Client: The target is the prefoldin alpha subunit from Blastocladiales.

Target sequence: MAEAAFQKMLEEIQAKSSEYNRQLVQVRTQIQLKERERKVSEIQIRELEAAGTKTNTFVSVGKMFLQMPQPTIVNQLQMKVASLADDVAVLTKKQAYLVKSVADCQSALNEAIKQMQSA

Starting minibinder: MSEHQRAMIGIMRKALLMLLANPNAKATPAEIREMIDRADRVYASGDVEAYKRFKNDIVNFMLAQ

Here is the predicted structure of the unmutated complex.
Amino acid sequence: MAEAAFQKMLEEIQAKSSEYNRQLVQVRTQIQLKERERKVSEIQIRELEAAGTKTNTFVSVGKMFLQMPQPTIVNQLQMKVASLADDVAVLTKKQAYLVKSVADCQSALNEAIKQMQSA
Amino acid sequence: MSEHQRAMIGIMRKALLMLLANPNAKATPAEIREMIDRADRVYASGDVEAYKRFKNDIVNFMLAQ
């Protein structure tokens, strides 16, 4: 019957849309977290550069603190900032794909409704 | 009102619930819920002319999204 076919069609569209929206929430959360981490690392770079040039600094490695020269720590933080920016760029492309996929699901729903009008 | 028409109201109601879950819908949740309430009133009334009008209205509403 036409009713059962429409019901199945809507269920399939809903399942796809629900999965895309679930992934979209995940991606948006990951972007927010990585942007926050990037900003924290940028602040740390500015603070270390303002503190001056000859101070030995320590980093935590598990339960140990290792003495590390400030230029090495600043370089590691700069590499971390670049890596986070790359991660955000990849996630932003995935976000755009998911937004389009959700929009395609909405278009499919509209077409199903349009077909039901003639039934 | 026929069994077919009642089943179609149920299917249209489900489509509105799916639209209500869409964060990118242009219509507000209140507007979508009003359409759902209308679906329930048409179902309860059994009014075939209300059904025909609702069926046309929901297509226009969904296409505007």

Consultant: Every structure and binding outcome here is a computed prediction, not a measurement.

Client: Binder M8 rests against target F6 and M116, and binder N56 hydrogen-bonds to target Q117. Might the M8W+N56L mutant be expected to bind more poorly than the start, our reference?

Consultant: Yes, far poorer binding is expected, and no reliable pose emerges. Tryptophan may be too bulky, and leucine's side chain cannot hydrogen-bond, but the two effects cannot be separated.

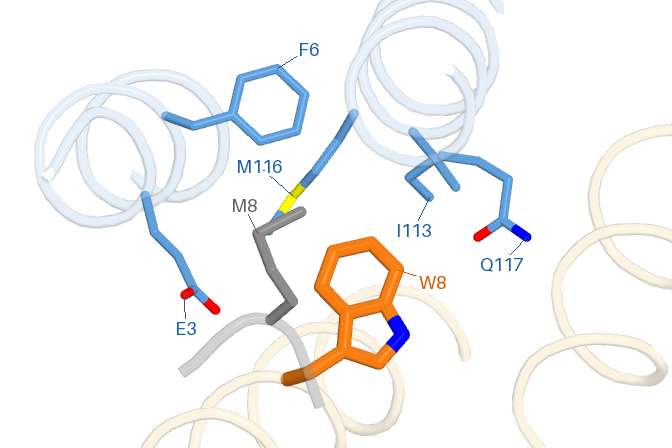
M8W near target F6 and M116, with the old side chain gray, the new one orange and target residues blue. Dashes in these pictures mark polar contacts in a single prediction; the description keeps to bonds found in a majority of the models.

Client: Binder H4 hydrogen-bonds to target E3, binder M18 lies against target L10, I13, Q14 and L109, and binder N24 grazes target V102. What does H4A+M18Q+N24D do to affinity?

Consultant: It reduces predicted affinity and leaves the binder's placement uncertain. Alanine gives up a hydrogen-bonding group, while glutamine brings a polar amide into a largely hydrophobic patch. Either could contribute.

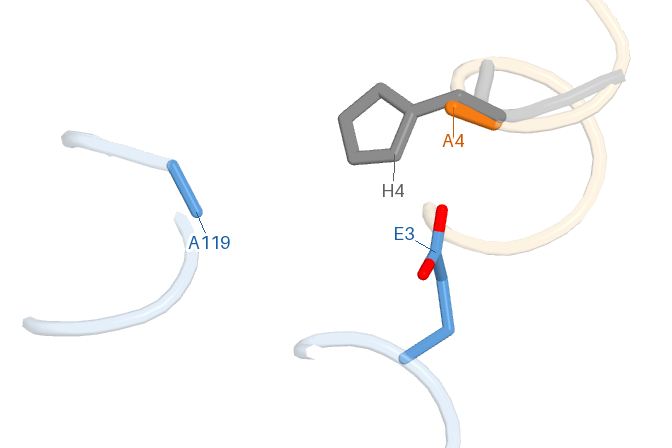
H4A beside target E3 and A119.

Client: Binder M8 and I11 both touch target F6 and M116, with I11 also reaching target E3 and L10. Binder Q65 brushes target Q106. Is M8Y+I11H+Q65Y an upgrade?

Consultant: No, a predicted downgrade, with no dependable pose. Rigid rings bearing polar groups may fit this oily surface less well than methionine and isoleucine.

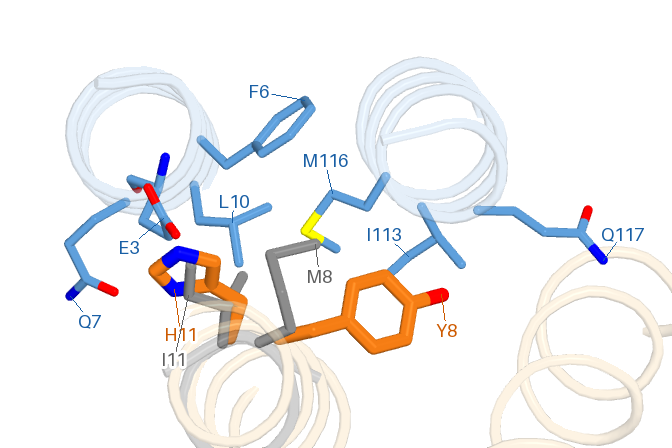
I11H and M8Y near target F6, L10 and M116.

Client: Binder A7 touches target E3. Binder K14 leans on target L10 and forms a salt bridge with target E11, and binder M62 covers target L109 and I113. Is binding stronger or weaker with A7L+K14A+M62V?

Consultant: Much weaker, in the prediction. There is no trustworthy complex to inspect, but shortening two contacting side chains could leave gaps, and leucine might crowd alanine's place.

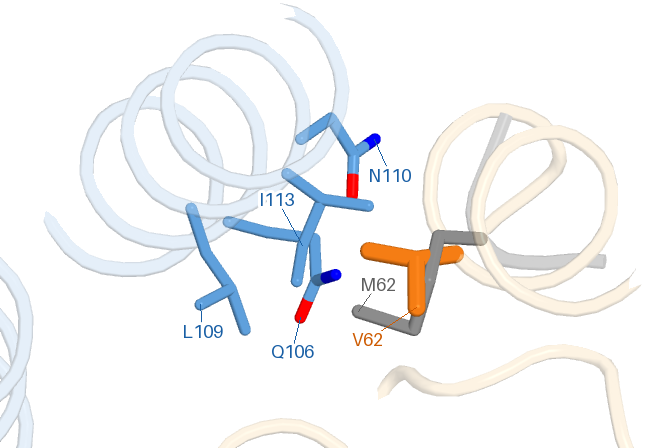
M62V near target L109, N110 and I113.

Client: Binder L19 just skims target Q106, and binder M62 sits on target L109 and I113. Should we expect poorer binding from L19I+M62F?

Consultant: Yes, poorer binding is expected, and the pose is unresolved. Both swaps stay hydrophobic, so shape probably matters: phenylalanine cannot bend as methionine does, and isoleucine branches closer to the backbone than leucine.

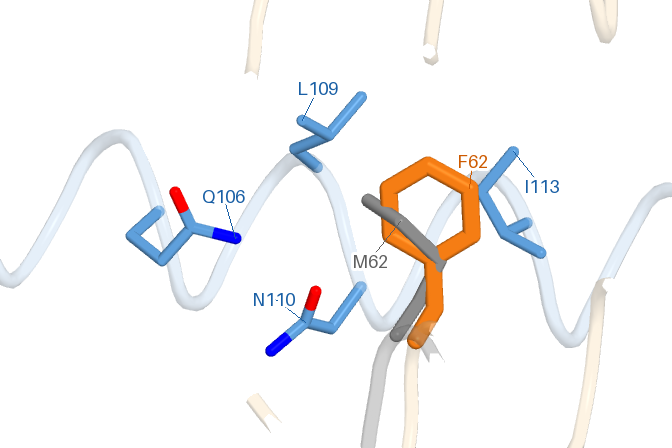
M62F beside target L109 and I113.

Client: Binder A7 meets target E3, binder I11 nestles among target E3, F6, L10 and M116, and binder N56 hydrogen-bonds to target Q117. How does A7S+I11G+N56S affect affinity?

Consultant: Predicted affinity drops sharply, and no convincing arrangement appears. Glycine removes a central hydrophobic side chain and tends to loosen helices, a plausible cause, though the serines may share responsibility.

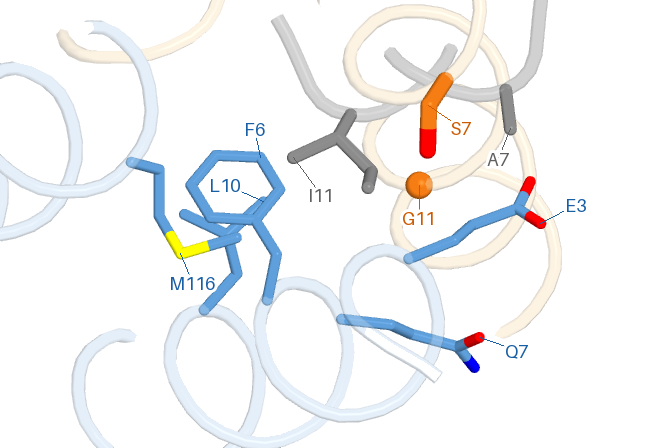
I11G and A7S near target E3, F6, L10 and M116.

Client: Binder P23, in a loop, makes no lasting target contact, and binder L63, in the third helix, grazes target N110. Is P23Q+L63M an upgrade?

Consultant: Yes, a predicted upgrade, and this mutant becomes the reference. Binder M63 settles against target N110, while binder Q23 still has no stable contact. The salt bridge from binder K14 to target E11 disappears. Methionine's longer reach may help, as might freeing the loop from proline.

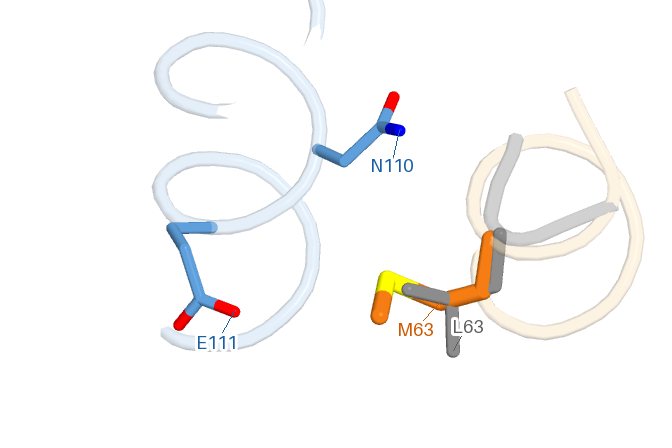
L63M beside target N110 and E111.

Client: In the first helix, binder G10 has no consistent target contact, and binder M18 touches target L10, I13, Q14 and L109. Binder M63 meets target N110. Pick the word for binding with G10P+M18I+M63F: stronger or weaker?

Consultant: Stronger, by a large predicted margin, so all three swaps join the reference. Binder I18 keeps target L10, Q14 and L109, and binder F63 spans target N110 and K114. Binder A15 gains target L109, and binder Q23 now contacts target N21, including a backbone hydrogen bond. Binder K55 and N56 lose their hydrogen bonds to target A119 and Q117, respectively.

The ring's broad face and the compact isoleucine may seat the binder better. Binder P10 makes no regular contact, and proline usually strains a helix, so its role is unexplained.

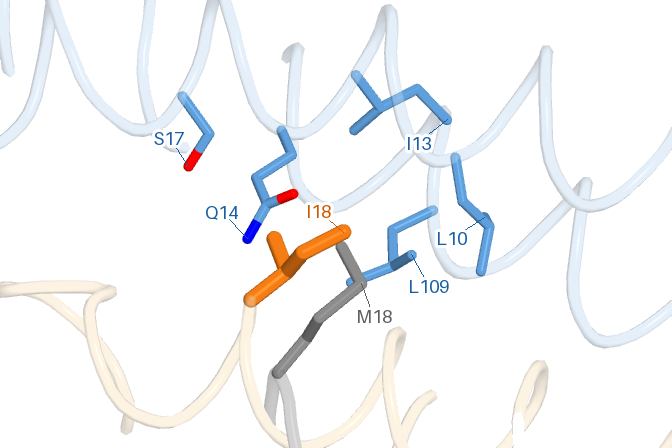
M18I among target L10, I13, Q14 and L109.

Client: Binder L19 brushes target Q106 and L109, binder N22 hydrogen-bonds to target Q106, and binder N24 now rests on target V102. Might L19E+N22K+N24L bind more poorly?

Consultant: Yes, far poorer binding is expected, with no credible pose. New charges near target L109 may be costly, and replacing both asparagines could reshape the binder's loop.

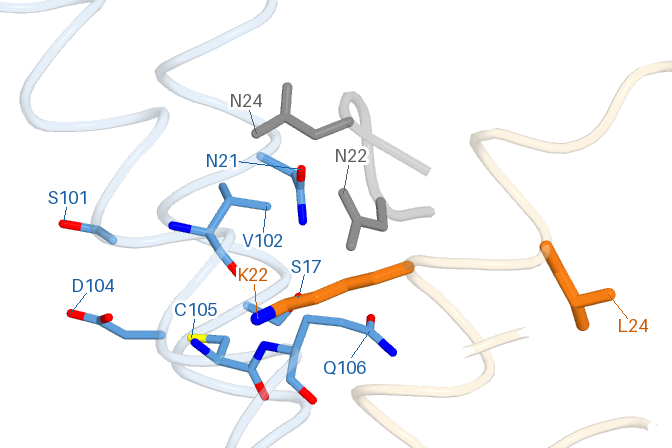
N24L and N22K near target N21, V102 and Q106.

Client: Binder M8 contacts target E3, F6 and M116, and binder M12 skims target M116 and Q117. Binder K14 lies along target L10 and hydrogen-bonds to target Q14. What happens to affinity with M8R+M12R+K14Q?

Consultant: It falls steeply in the prediction, and the binder cannot be placed reliably. Two arginines near the hydrophobic patch probably pay heavily for shedding water, and glutamine may not reproduce lysine's contacts.

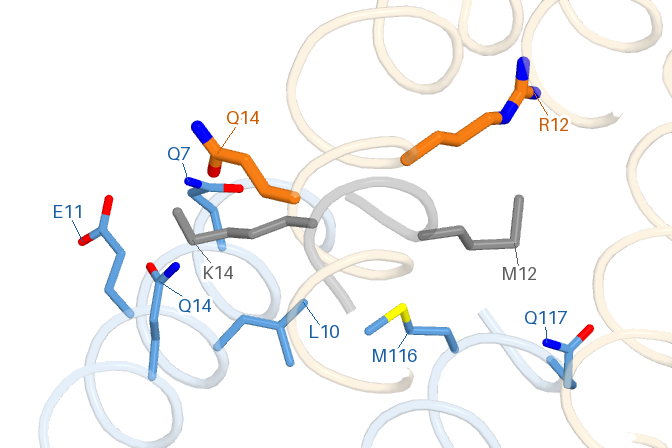
K14Q and M12R near target L10, Q14, M116 and Q117.

Client: Binder I11 fits among target E3, F6, L10 and M116, while binder L19 lightly touches target Q106 and L109. Is I11N+L19K an upgrade?

Consultant: No, a large predicted downgrade. Binder N11 hydrogen-bonds to the backbone of target E3 and touches target F6, Q7, L10 and M116. Binder K19 hydrogen-bonds to target Q106 and meets target L109. However, binder A15 loses target L109, and binder Q23 loses target N21. The added hydrogen bonds apparently fail to repay placing polar groups against hydrophobic ones.

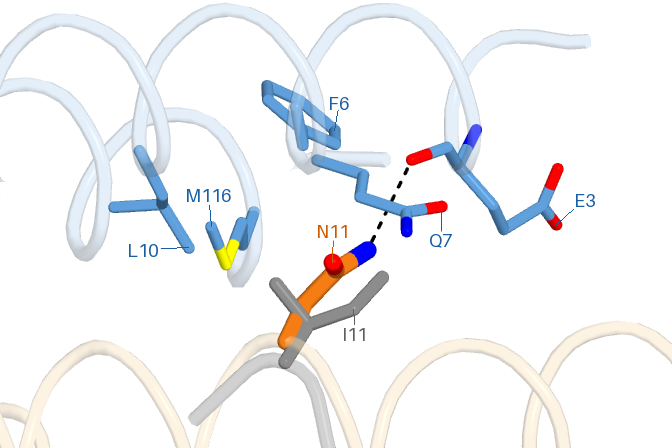
I11N among target E3, F6, Q7, L10 and M116.

Client: Binder H4 hydrogen-bonds to target E3 and presses against it and target A119. Binder M62 covers target L109 and I113, its backbone bonding to target N110. Stronger or weaker binding for H4S+M62A?

Consultant: Much weaker, as modelled. Both hydrogen bonds survive, but binder S4 loses histidine's packing, and binder A62 keeps target I113 without reaching L109. Other contacts shift too. Side-chain bulk seems important at one or both positions.

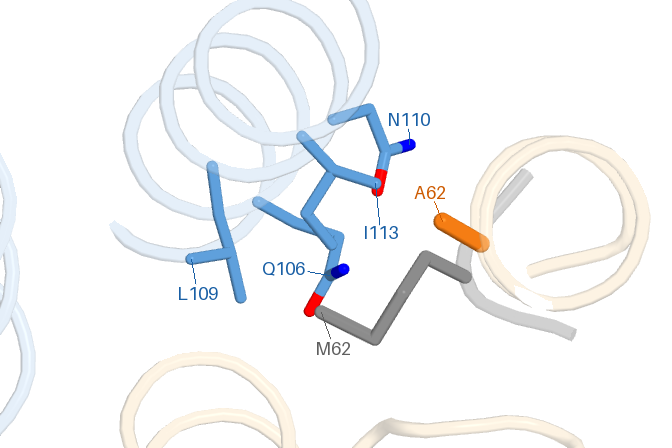
M62A beside target L109, N110 and I113.

Client: Binder A7 sits against target E3, and binder D40, in the second helix, has no persistent target contact. Would you expect A7S+D40A to bind more poorly?

Consultant: Yes, much poorer binding is predicted, without a settled pose. The contacts do not explain so large an effect.

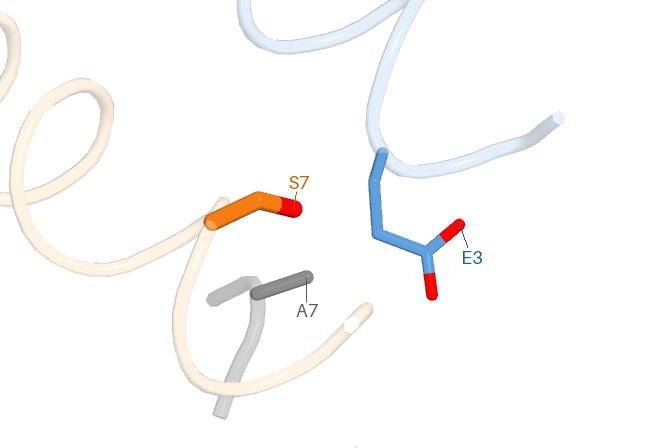
A7S beside target E3.

Client: Binder I18 touches target L10, Q14 and L109, and binder N56 now only grazes target Q117. What does I18K+N56S do to affinity?

Consultant: It greatly reduces computed affinity, leaving the pose in doubt. Placing lysine's charge between two target leucines is a likely penalty, though that swap is not tested alone.

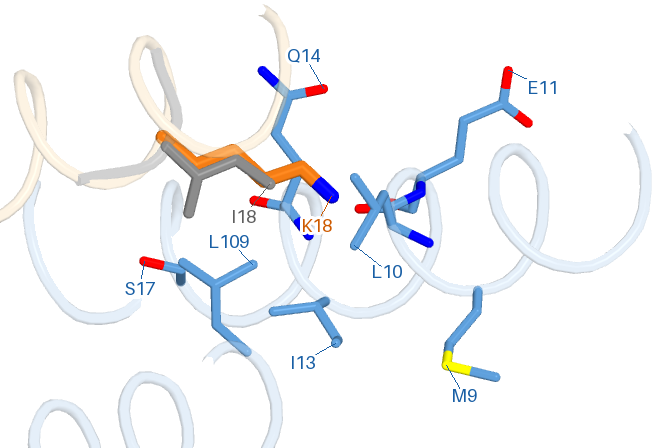
I18K near target L10, Q14 and L109.

Client: Binder I11 contacts target E3, F6, L10 and M116, and binder F63 lies across target N110 and K114. Is I11Q+F63Q an upgrade?

Consultant: No, a steep predicted downgrade. Binder Q11 touches only target F6 and Q7, while binder Q63 trades the ring's packing for a hydrogen bond to the backbone of target N110. Amides seem poor substitutes for this nonpolar surface.

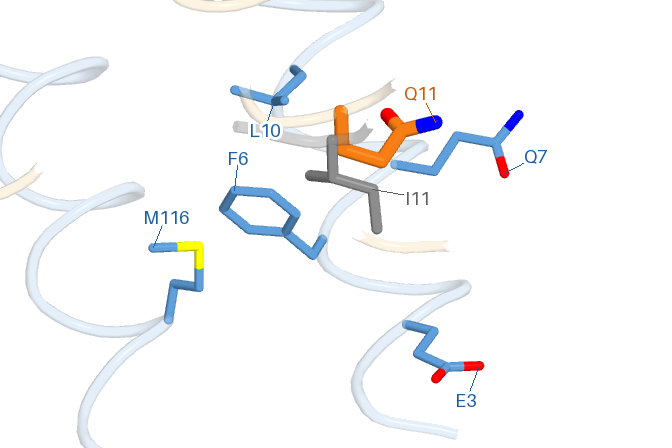
I11Q near target F6, Q7, L10 and M116.

Client: Binder I18 meets target L10, Q14 and L109, binder Q23 meets target N21, L24 and V25, and binder F63 meets target N110 and K114. Which describes binding with I18P+Q23P+F63L, stronger or weaker?

Consultant: Far weaker is the prediction, and the pose changes. Binder P18 touches target A5, binder L63 moves to target F6, Q115 and M116, and binder P23 has no lasting contact. The prolines may distort the helix and loop that support the reference's fit.

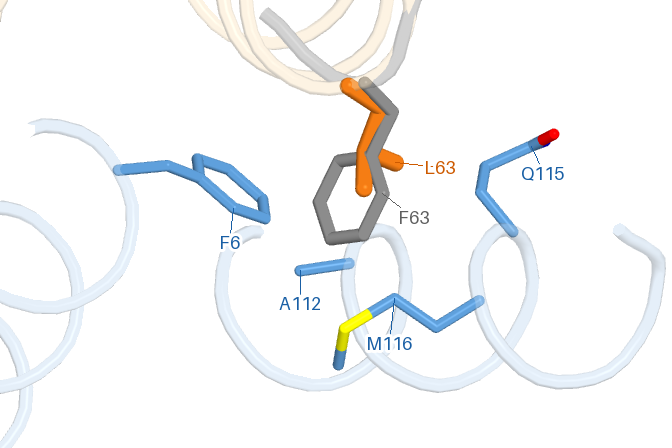
F63L near target F6, Q115 and M116.

Client: Binder M8 rests on target E3, F6 and M116. Binder Q23 touches target N21, L24 and V25, with a backbone hydrogen bond to that asparagine. Might M8Y+Q23H bind more poorly?

Consultant: Yes, poorer binding is expected. Binder Y8 loses target F6 and binder H23 loses target L24, though both keep their other contacts. The rings may follow the surface less closely than the flexible side chains they replace.

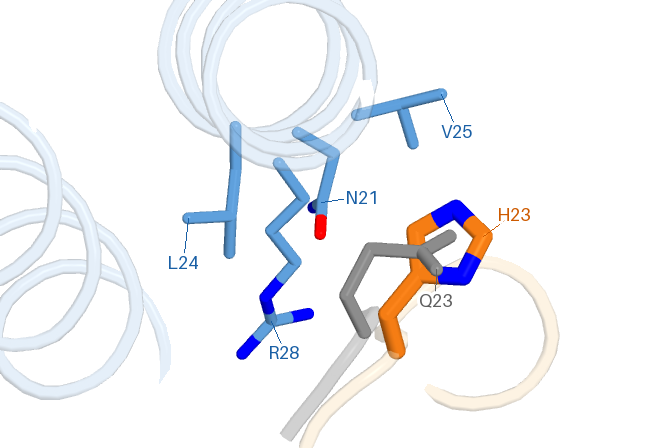
Q23H near target N21, L24 and V25.

Client: Which design is best overall?

Consultant: The reference carrying G10P+M18I+P23Q+L63F, which has a confidently modelled interface and is predicted to bind far better than the start.

Final sequence: MSEHQRAMIPIMRKALLILLANQNAKATPAEIREMIDRADRVYASGDVEAYKRFKNDIVNFMFAQ

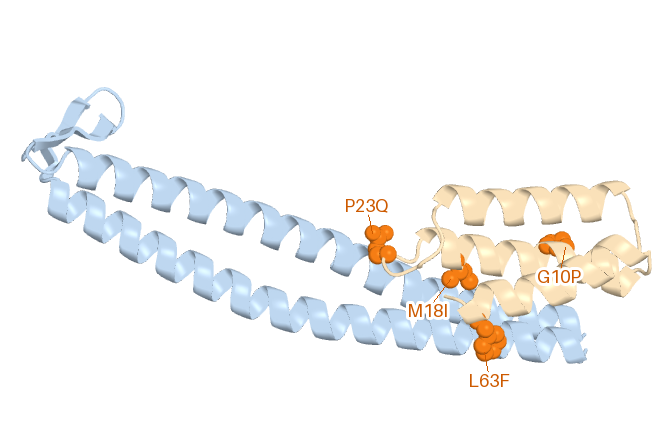
The final complex, with the target pale blue, the binder pale orange and side chains that differ from the start as orange spheres.

Client: What does this target want from a binder?

Consultant: The predictions favor well-fitted hydrophobic side chains over target F6, L10, L109, I113 and M116. The binder's first helix supplies flexible M8, branched I11 and I18, and small A15. Its third helix adds I58, V59 and flexible M62, with aromatic F63 across target N110 and K114.

Around that core, they favor polar partners: binder H4, K14, N22, Q23 and K55 hydrogen-bond to target E3, Q14, Q106, N21 and Q117, respectively, the last two through the binder's backbone.

Because the swaps come in groups, single-position lessons are inferences. Still, the predictions favor keeping binder A7 and avoiding rings or charge at binder position 8, polar residues or glycine at 11, polar residues or proline at 18, charge at 19, and shorter or aromatic side chains at 62. They favor preserving hydrophobic packing over trading it for hydrogen bonds.